Q: A tryptophan, the only one in the chain, sits in the site on this bacterial YCII-related domain-containing protein. The target is: MPQYIITYLGGDQPSSPEEGKKHFSKYMDWLSSLGDSAISPANPLKNTNTVNPDGTVSNGGKTQMSGFTIVEADTMEAALLIAKGCPFLDIGGSLEVSELIQMPGQKPT

The starting minibinder, 69 residues long, is: SSEFVELIKDLIRELLEEAKDDPDITARAKEILAYVERNDDDGGGFDRRIFIMLMMKLAYLLFKYRRRR

A model of the two together, with the target as the first chain:
């Protein structure tokens, strides 16, 4: 079954701690709905640095990426449906969805 | 800013208490707590994207623990 990376871009702080706790509950519901489709369900990122073409290192990223999720789905349409249900969208975030290319003879490690 | 930090600390404490019999989840929760405590005294609070992603990770850890039961 194809695998898709869902990349979390942007997003805003909830308007209050109460709204933050509501988002926590929504994330739990969304994660529950993924079931066995969630290959790698929650991967927060920190300390992003960019290696430039000349080999220099800049602090920060070229995008607002803060994490990713990897899911299995039969089609891109199904992966997009999973992403459309993600509470990250409710806080002004965007999700990029890409299919992982499965290379012949390679195994995940 | 301190209100959101306290929220995430409260969620971590809840996870630690509930999942105290699971050393892997406990270790992961303690790593998140250490990160939060190191960054607690930054002016203006957390980077909002990191806060959101940590909330997601905590939700996953709690969900994973409850599924085993």
């Amino acid at each position: 079954m194809p695998q898709y990376i869902i990349t979390y871009l942007g997003g805003d702080q909830p308007s209050s701690p109460e709204e933050g706790k509501k988002h926590f509950s929504k994330y739990m519901d969304w994660l529950s709905s993924l079931g066995d489709s969630a290959i790698s369900p929650a991967n927060p990122l920190k300390n992003t640095n960019t290696v430039n073409p000349d080999g220099t290192v800049s602090n920060g990223g070229k995008t607002q990426m803060s994490g990713f999720t990897i899911v299995e789905a039969d089609t891109m349409e199904a992966a997009l449906l999973i992403a459309k249900g993600c509470p990250f969208l409710d806080i002004g975030g965007s999700l990029e969805v890409s299919e992982l290319i499965q290379m012949p003879g390679q195994k995940p490690t | 800013s301190s209100e959101f930090v306290e929220l995430i600390k409260d969620l971590i404490r809840e996870l630690l208490e509930e999942a105290k019999d699971d050393p892997d989840i406990t270790a992961r929760a303690k790593e998140i707590l250490a990160y939060v405590e190191r960054n607690d005294d930054d002016g203006g609070g957390f980077d909002r994207r990191i806060f959101i992603m940590l909330m997601m990770k905590l939700a996953y850890l709690l969900f994973k623990y409850r599924r085993r039961r």

How are its variants judged?

A: Structures and binding effects alike are computed from modelled interfaces, not measured.

Q: In the binder's third helix, R48 touches target Q13 and M56 touches Y8 and Y27; first-helix I8 has no steady contact. Is the I8L+R48P+M56F variant a stronger binder?

A: Yes, it's predicted stronger, and becomes the baseline. P48 keeps Q13, L8 stays uninvolved, and F56 adds target W30, L31, P41 and A42. The ring plausibly fills a hydrophobic pocket, though the swaps share the credit.

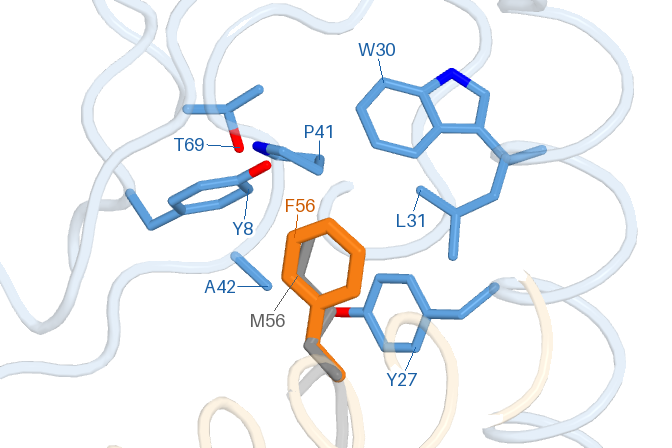
M56F beside target Y8, Y27, W30 and L31, with the old side chain gray, the new orange and target residues blue. The close-ups each come from a single predicted structure, whose polar contacts are dashed; the description keeps to bonds found in a majority of the models.

Q: Binder K57 lies against target A42 and P44, hydrogen-bonding to A42's backbone. What does K57N do to affinity?

A: It lowers predicted affinity sharply. Asparagine loses the bond and only grazes both residues, probably because it's too short.

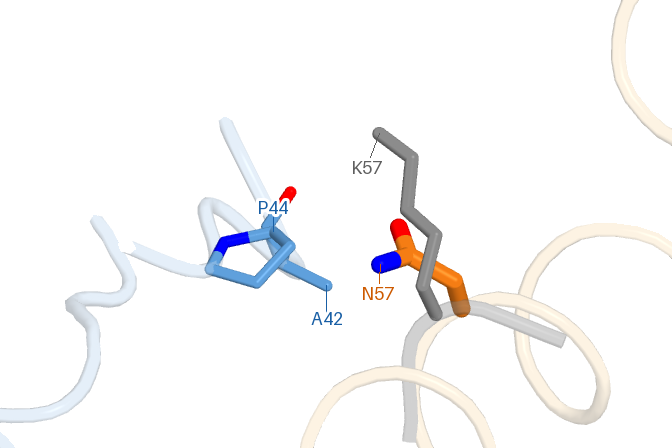
K57N beside target A42 and P44.

Q: Binder R67 forms a salt bridge with target D36. Does R67K favour or disfavour binding?

A: Neither, in the model. Lysine keeps the bridge, so either positive side chain seems adequate. R67 stays.

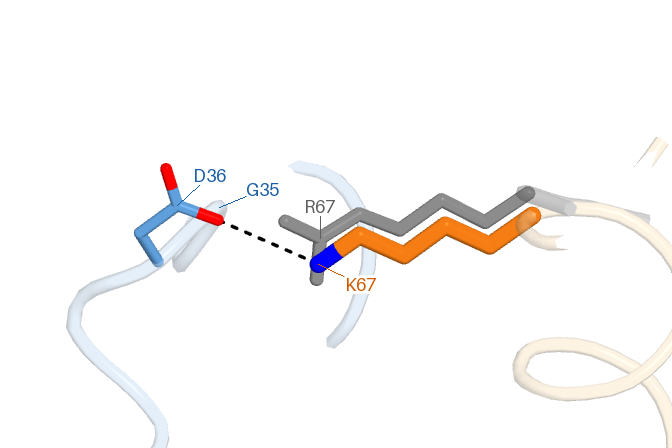
R67K near target G35 and D36.

Q: Binder L11 touches target F24, L62 touches F24 and M28, and R38 sits near the like-charged target K46. Does L11M+R38Y+L62F weaken binding?

A: Yes, it's predicted to. M11 and F62 keep the same partners, while Y38 removes the repulsion but finds no steady contact. Binder L7 and R49 also shift contacts, suggesting a disturbed fit, with no single swap clearly responsible.

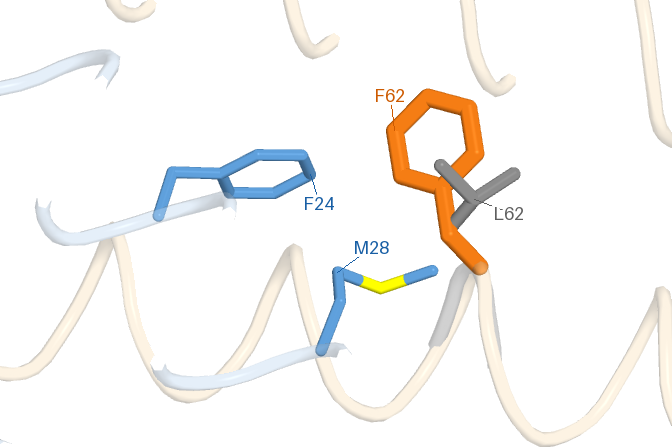
L62F against target F24 and M28.

Q: Binder P48 touches target Q13, I52 touches P14, F88 and I91, and K57 bonds to A42. What's the likely effect of P48T+I52N+K57I?

A: Likely no real change, so the baseline stands. T48 adds target D12; N52 bonds to D12's backbone but loses P14 and F88; I57 loses A42 but, unlike asparagine there, still packs against P44. Gains may offset losses.

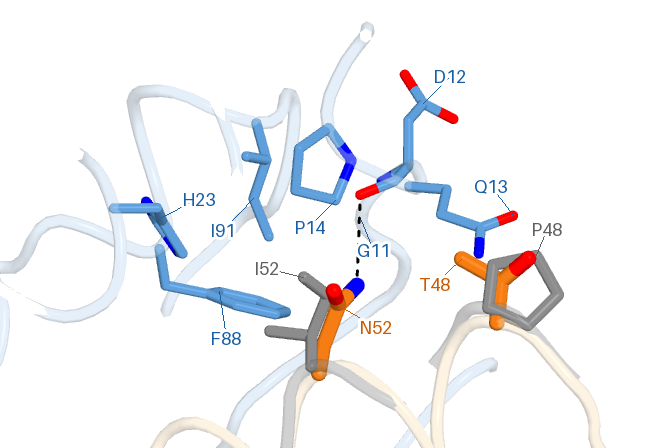
I52N and P48T near target D12, Q13, P14, F88 and I91.

Q: Binder F4 lies along target Q13, P14, S16 and P17, R49 touches G10 and S66, and F56 occupies the W30 pocket. Is F4L+R49G+F56D a stronger binder?

A: No, it's predicted to bind about as well, and isn't kept. L4 retains those partners, and G49's backbone bonds to S66. D56 bonds to target H23 but keeps only Y27 from the pocket. Opposing effects could be hiding here.

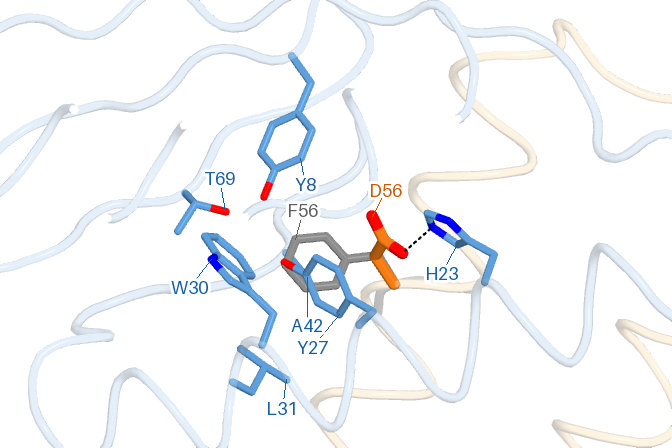
F56D among target Y8, H23, Y27 and W30.

Q: What does R49G alone do to affinity, removing the arginine that leans on target G10 and S66?

A: It raises predicted affinity greatly, and joins the baseline. The backbone bond to S66 appears again; having no side chain probably lets the helix approach closely. That suggests the previous variant's other swaps together cancel this gain.

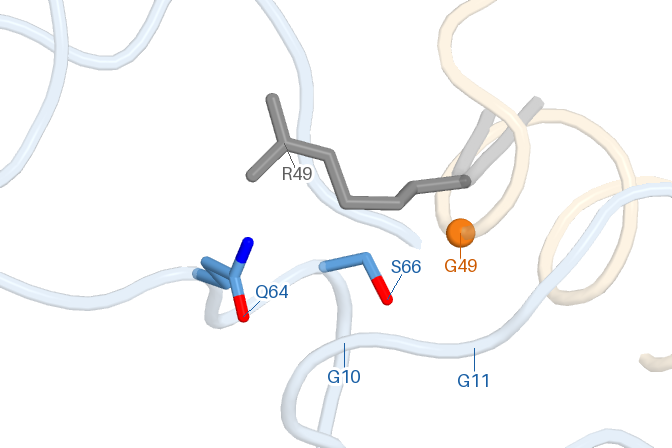
R49G near target G10, G11, Q64 and S66.

Q: Binder F51 rests on target P14. Does F51Y favour or disfavour binding?

A: It strongly disfavours binding in the model. Y51 has no steady target contact. Perhaps the added hydroxyl is hard to accommodate, but the contacts alone don't explain so large a loss.

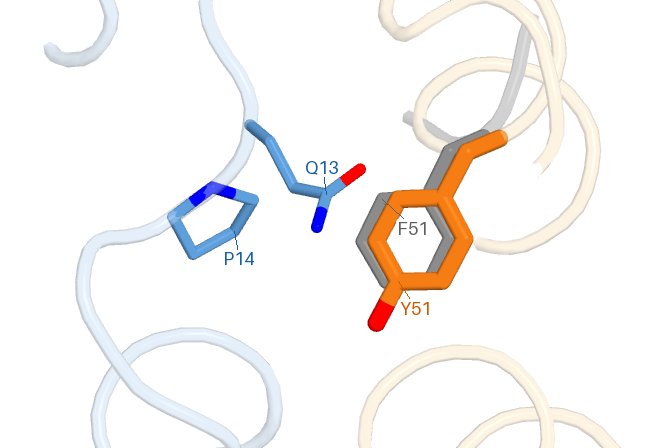
F51Y beside target Q13 and P14.

Q: Binder F56 contacts target Y8, Y27, W30, L31, P41 and A42. Does F56A weaken binding?

A: Yes, the predicted loss is large. Alanine reaches only Y27, and binder Y60 loses target L31. An emptied pocket is the likely cause; F56D may pay a similar price, masked by R49G.

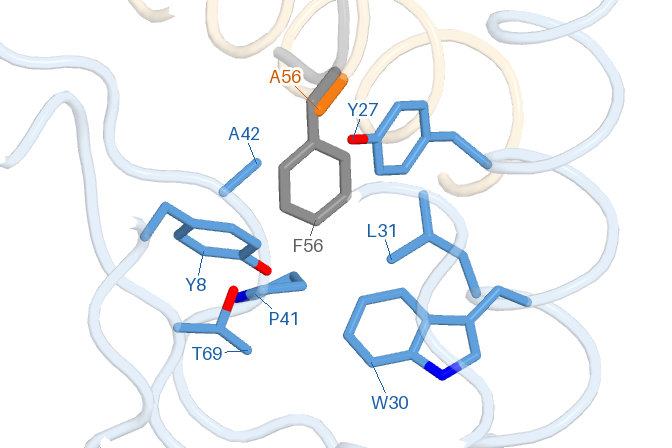
F56A among target Y8, Y27, W30 and L31.

Q: Binder P48 now touches target D12 and Q13. What's the likely effect of P48A?

A: No real change is expected. Alanine touches the same loop residues, so proline's ring seems dispensable, though the baseline keeps it.

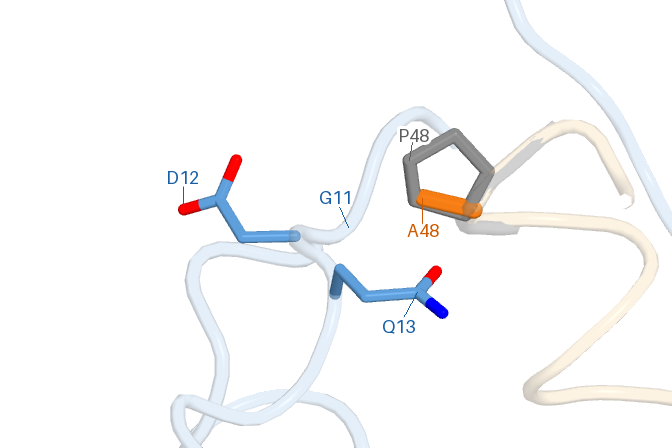
P48A beside target G11, D12 and Q13.

Q: Binder M55 meets G20 and F24 on a target helix. Is the M55L variant a stronger binder?

A: Yes, it's computed to be stronger, and becomes the baseline. L55 touches only G20, while binder L58 picks up F24. Leucine, branched and less flexible, may let the helices settle together better.

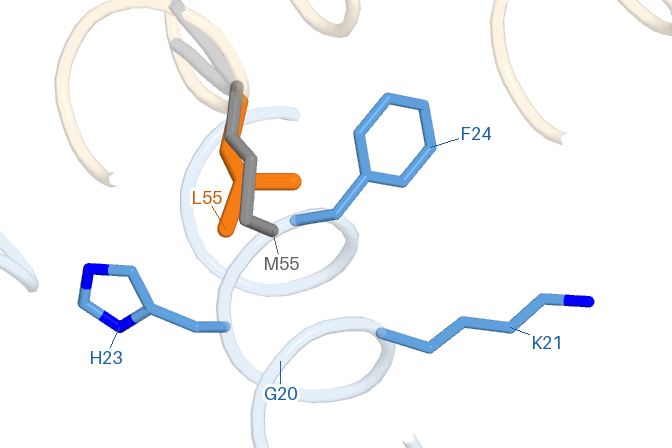
M55L facing target G20, K21, H23 and F24.

Q: Binder I50 only brushes target L45 and S66. What does I50L do to affinity?

A: Nothing meaningful; predicted affinity holds steady, and I50 stays. Leucine also grazes target P44 and K46, probably too lightly to matter.

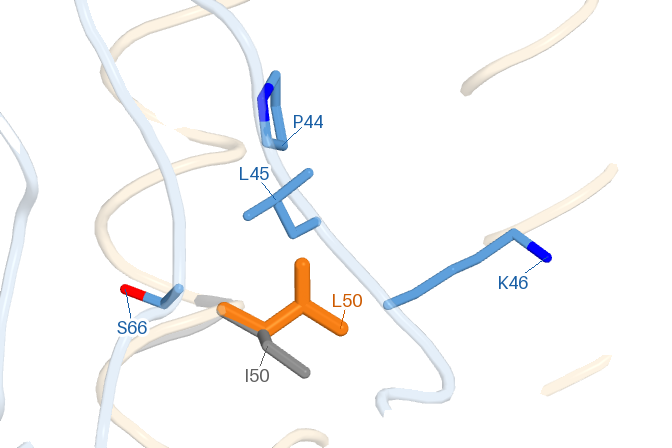
I50L near target P44, L45, K46 and S66.

Q: Late in the third helix, binder F63 covers target M28, L31 and S32. Does F63V favour or disfavour binding?

A: It's predicted to disfavour binding heavily. Valine keeps only M28, and binder M53, L54 and F56 lose contacts too. The large ring may help seat the whole helix.

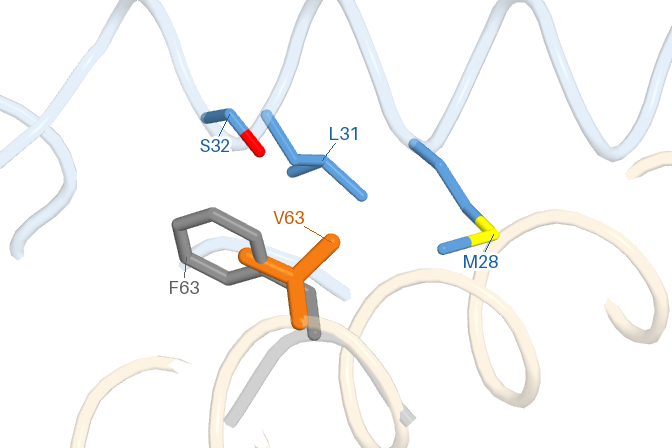
F63V against target M28, L31 and S32.

Q: Binder M53 nestles among target Y8, P44, S66, G67 and F88. Does M53S weaken binding?

A: Yes, greatly, by prediction. Serine keeps P44 and hydrogen-bonds to S66, but loses Y8, G67 and F88. Polar bonds apparently can't replace methionine's long hydrophobic reach.

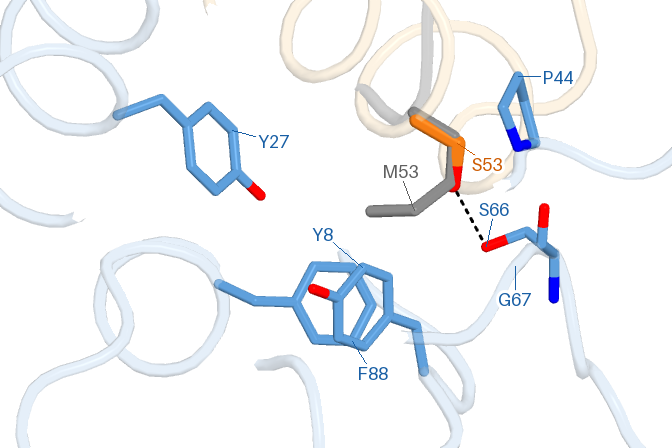
M53S among target Y8, P44, S66, G67 and F88.

Q: Binder F4 lies along the target's Q13 to P17 stretch, I50 skims L45 and S66, and F63 covers M28, L31 and S32. What's the likely effect of F4L+I50L+F63V?

A: A loss in binding is expected. L4 keeps its partners, L50 remains peripheral, V63 loses S32, and binder G49 loses its bond to S66. F63V is the likeliest cause, given its effect alone, although this drop is smaller.

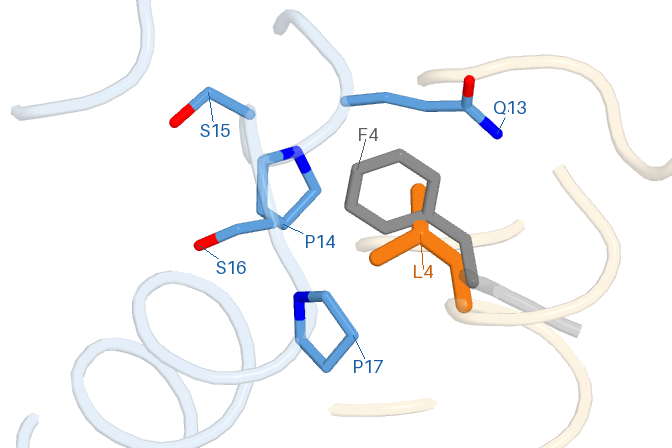
F4L along target Q13, P14, S16 and P17.

Q: With binder F4 on that same stretch, is the F4Y variant a stronger binder?

A: No, modelled binding is about the same, so F4 stays. Tyrosine keeps the packing and bonds to the backbone of target P14 and S16, perhaps merely replacing bonds to water.

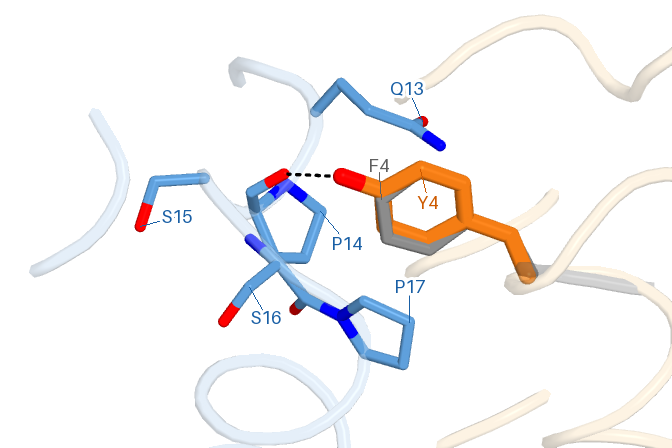
F4Y along target Q13, P14, S16 and P17.

Q: Binder Y60 rests on target L31, P41 and A42. What does Y60E do to affinity?

A: Predicted affinity holds steady, and Y60 stays. Glutamate loses L31 but gains a hydrogen bond to A42's backbone, possibly an even trade.

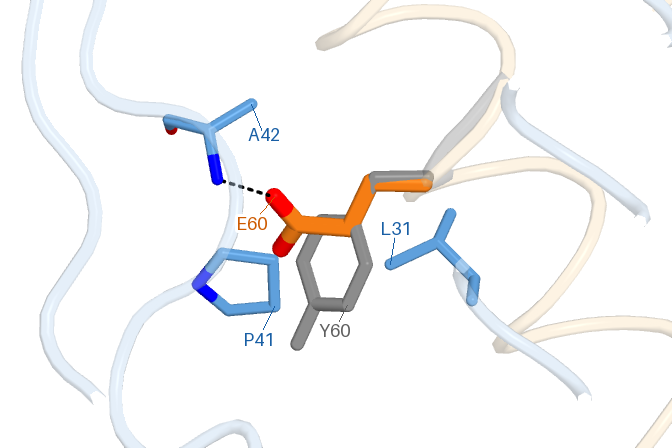
Y60E beside target L31, P41 and A42.

Q: Which design comes out best overall?

A: The one carrying I8L+R48P+R49G+M55L+M56F, predicted to bind far better than the start, with a confidently modelled interface: SSEFVELLKDLIRELLEEAKDDPDITARAKEILAYVERNDDDGGGFDPGIFIMLLFKLAYLLFKYRRRR

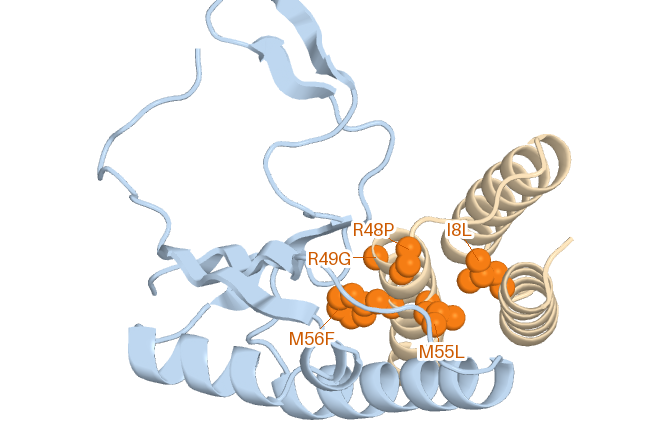
The final complex, with the target pale blue, the binder pale orange and side chains that differ from the start as orange spheres.

Q: What does this target want from a binder?

A: The predictions favour a closely seated third helix with large hydrophobic anchors: M53 against target Y8 and F88, F56 in the W30 pocket, and F63 across M28, L31 and S32. They also favour binder glycine at 49, whose backbone bonds to target S66, phenylalanine at 51, leucine at 55, and lysine at 57, reaching target A42 and P44.

They argue against shrinking the anchors, adding a hydroxyl at 51 or putting asparagine at 57. Binder positions 4, 48, 50, 60 and 67 tolerate the single swaps tried, and extra side-chain hydrogen bonds bring no clear predicted gain, so packing comes first.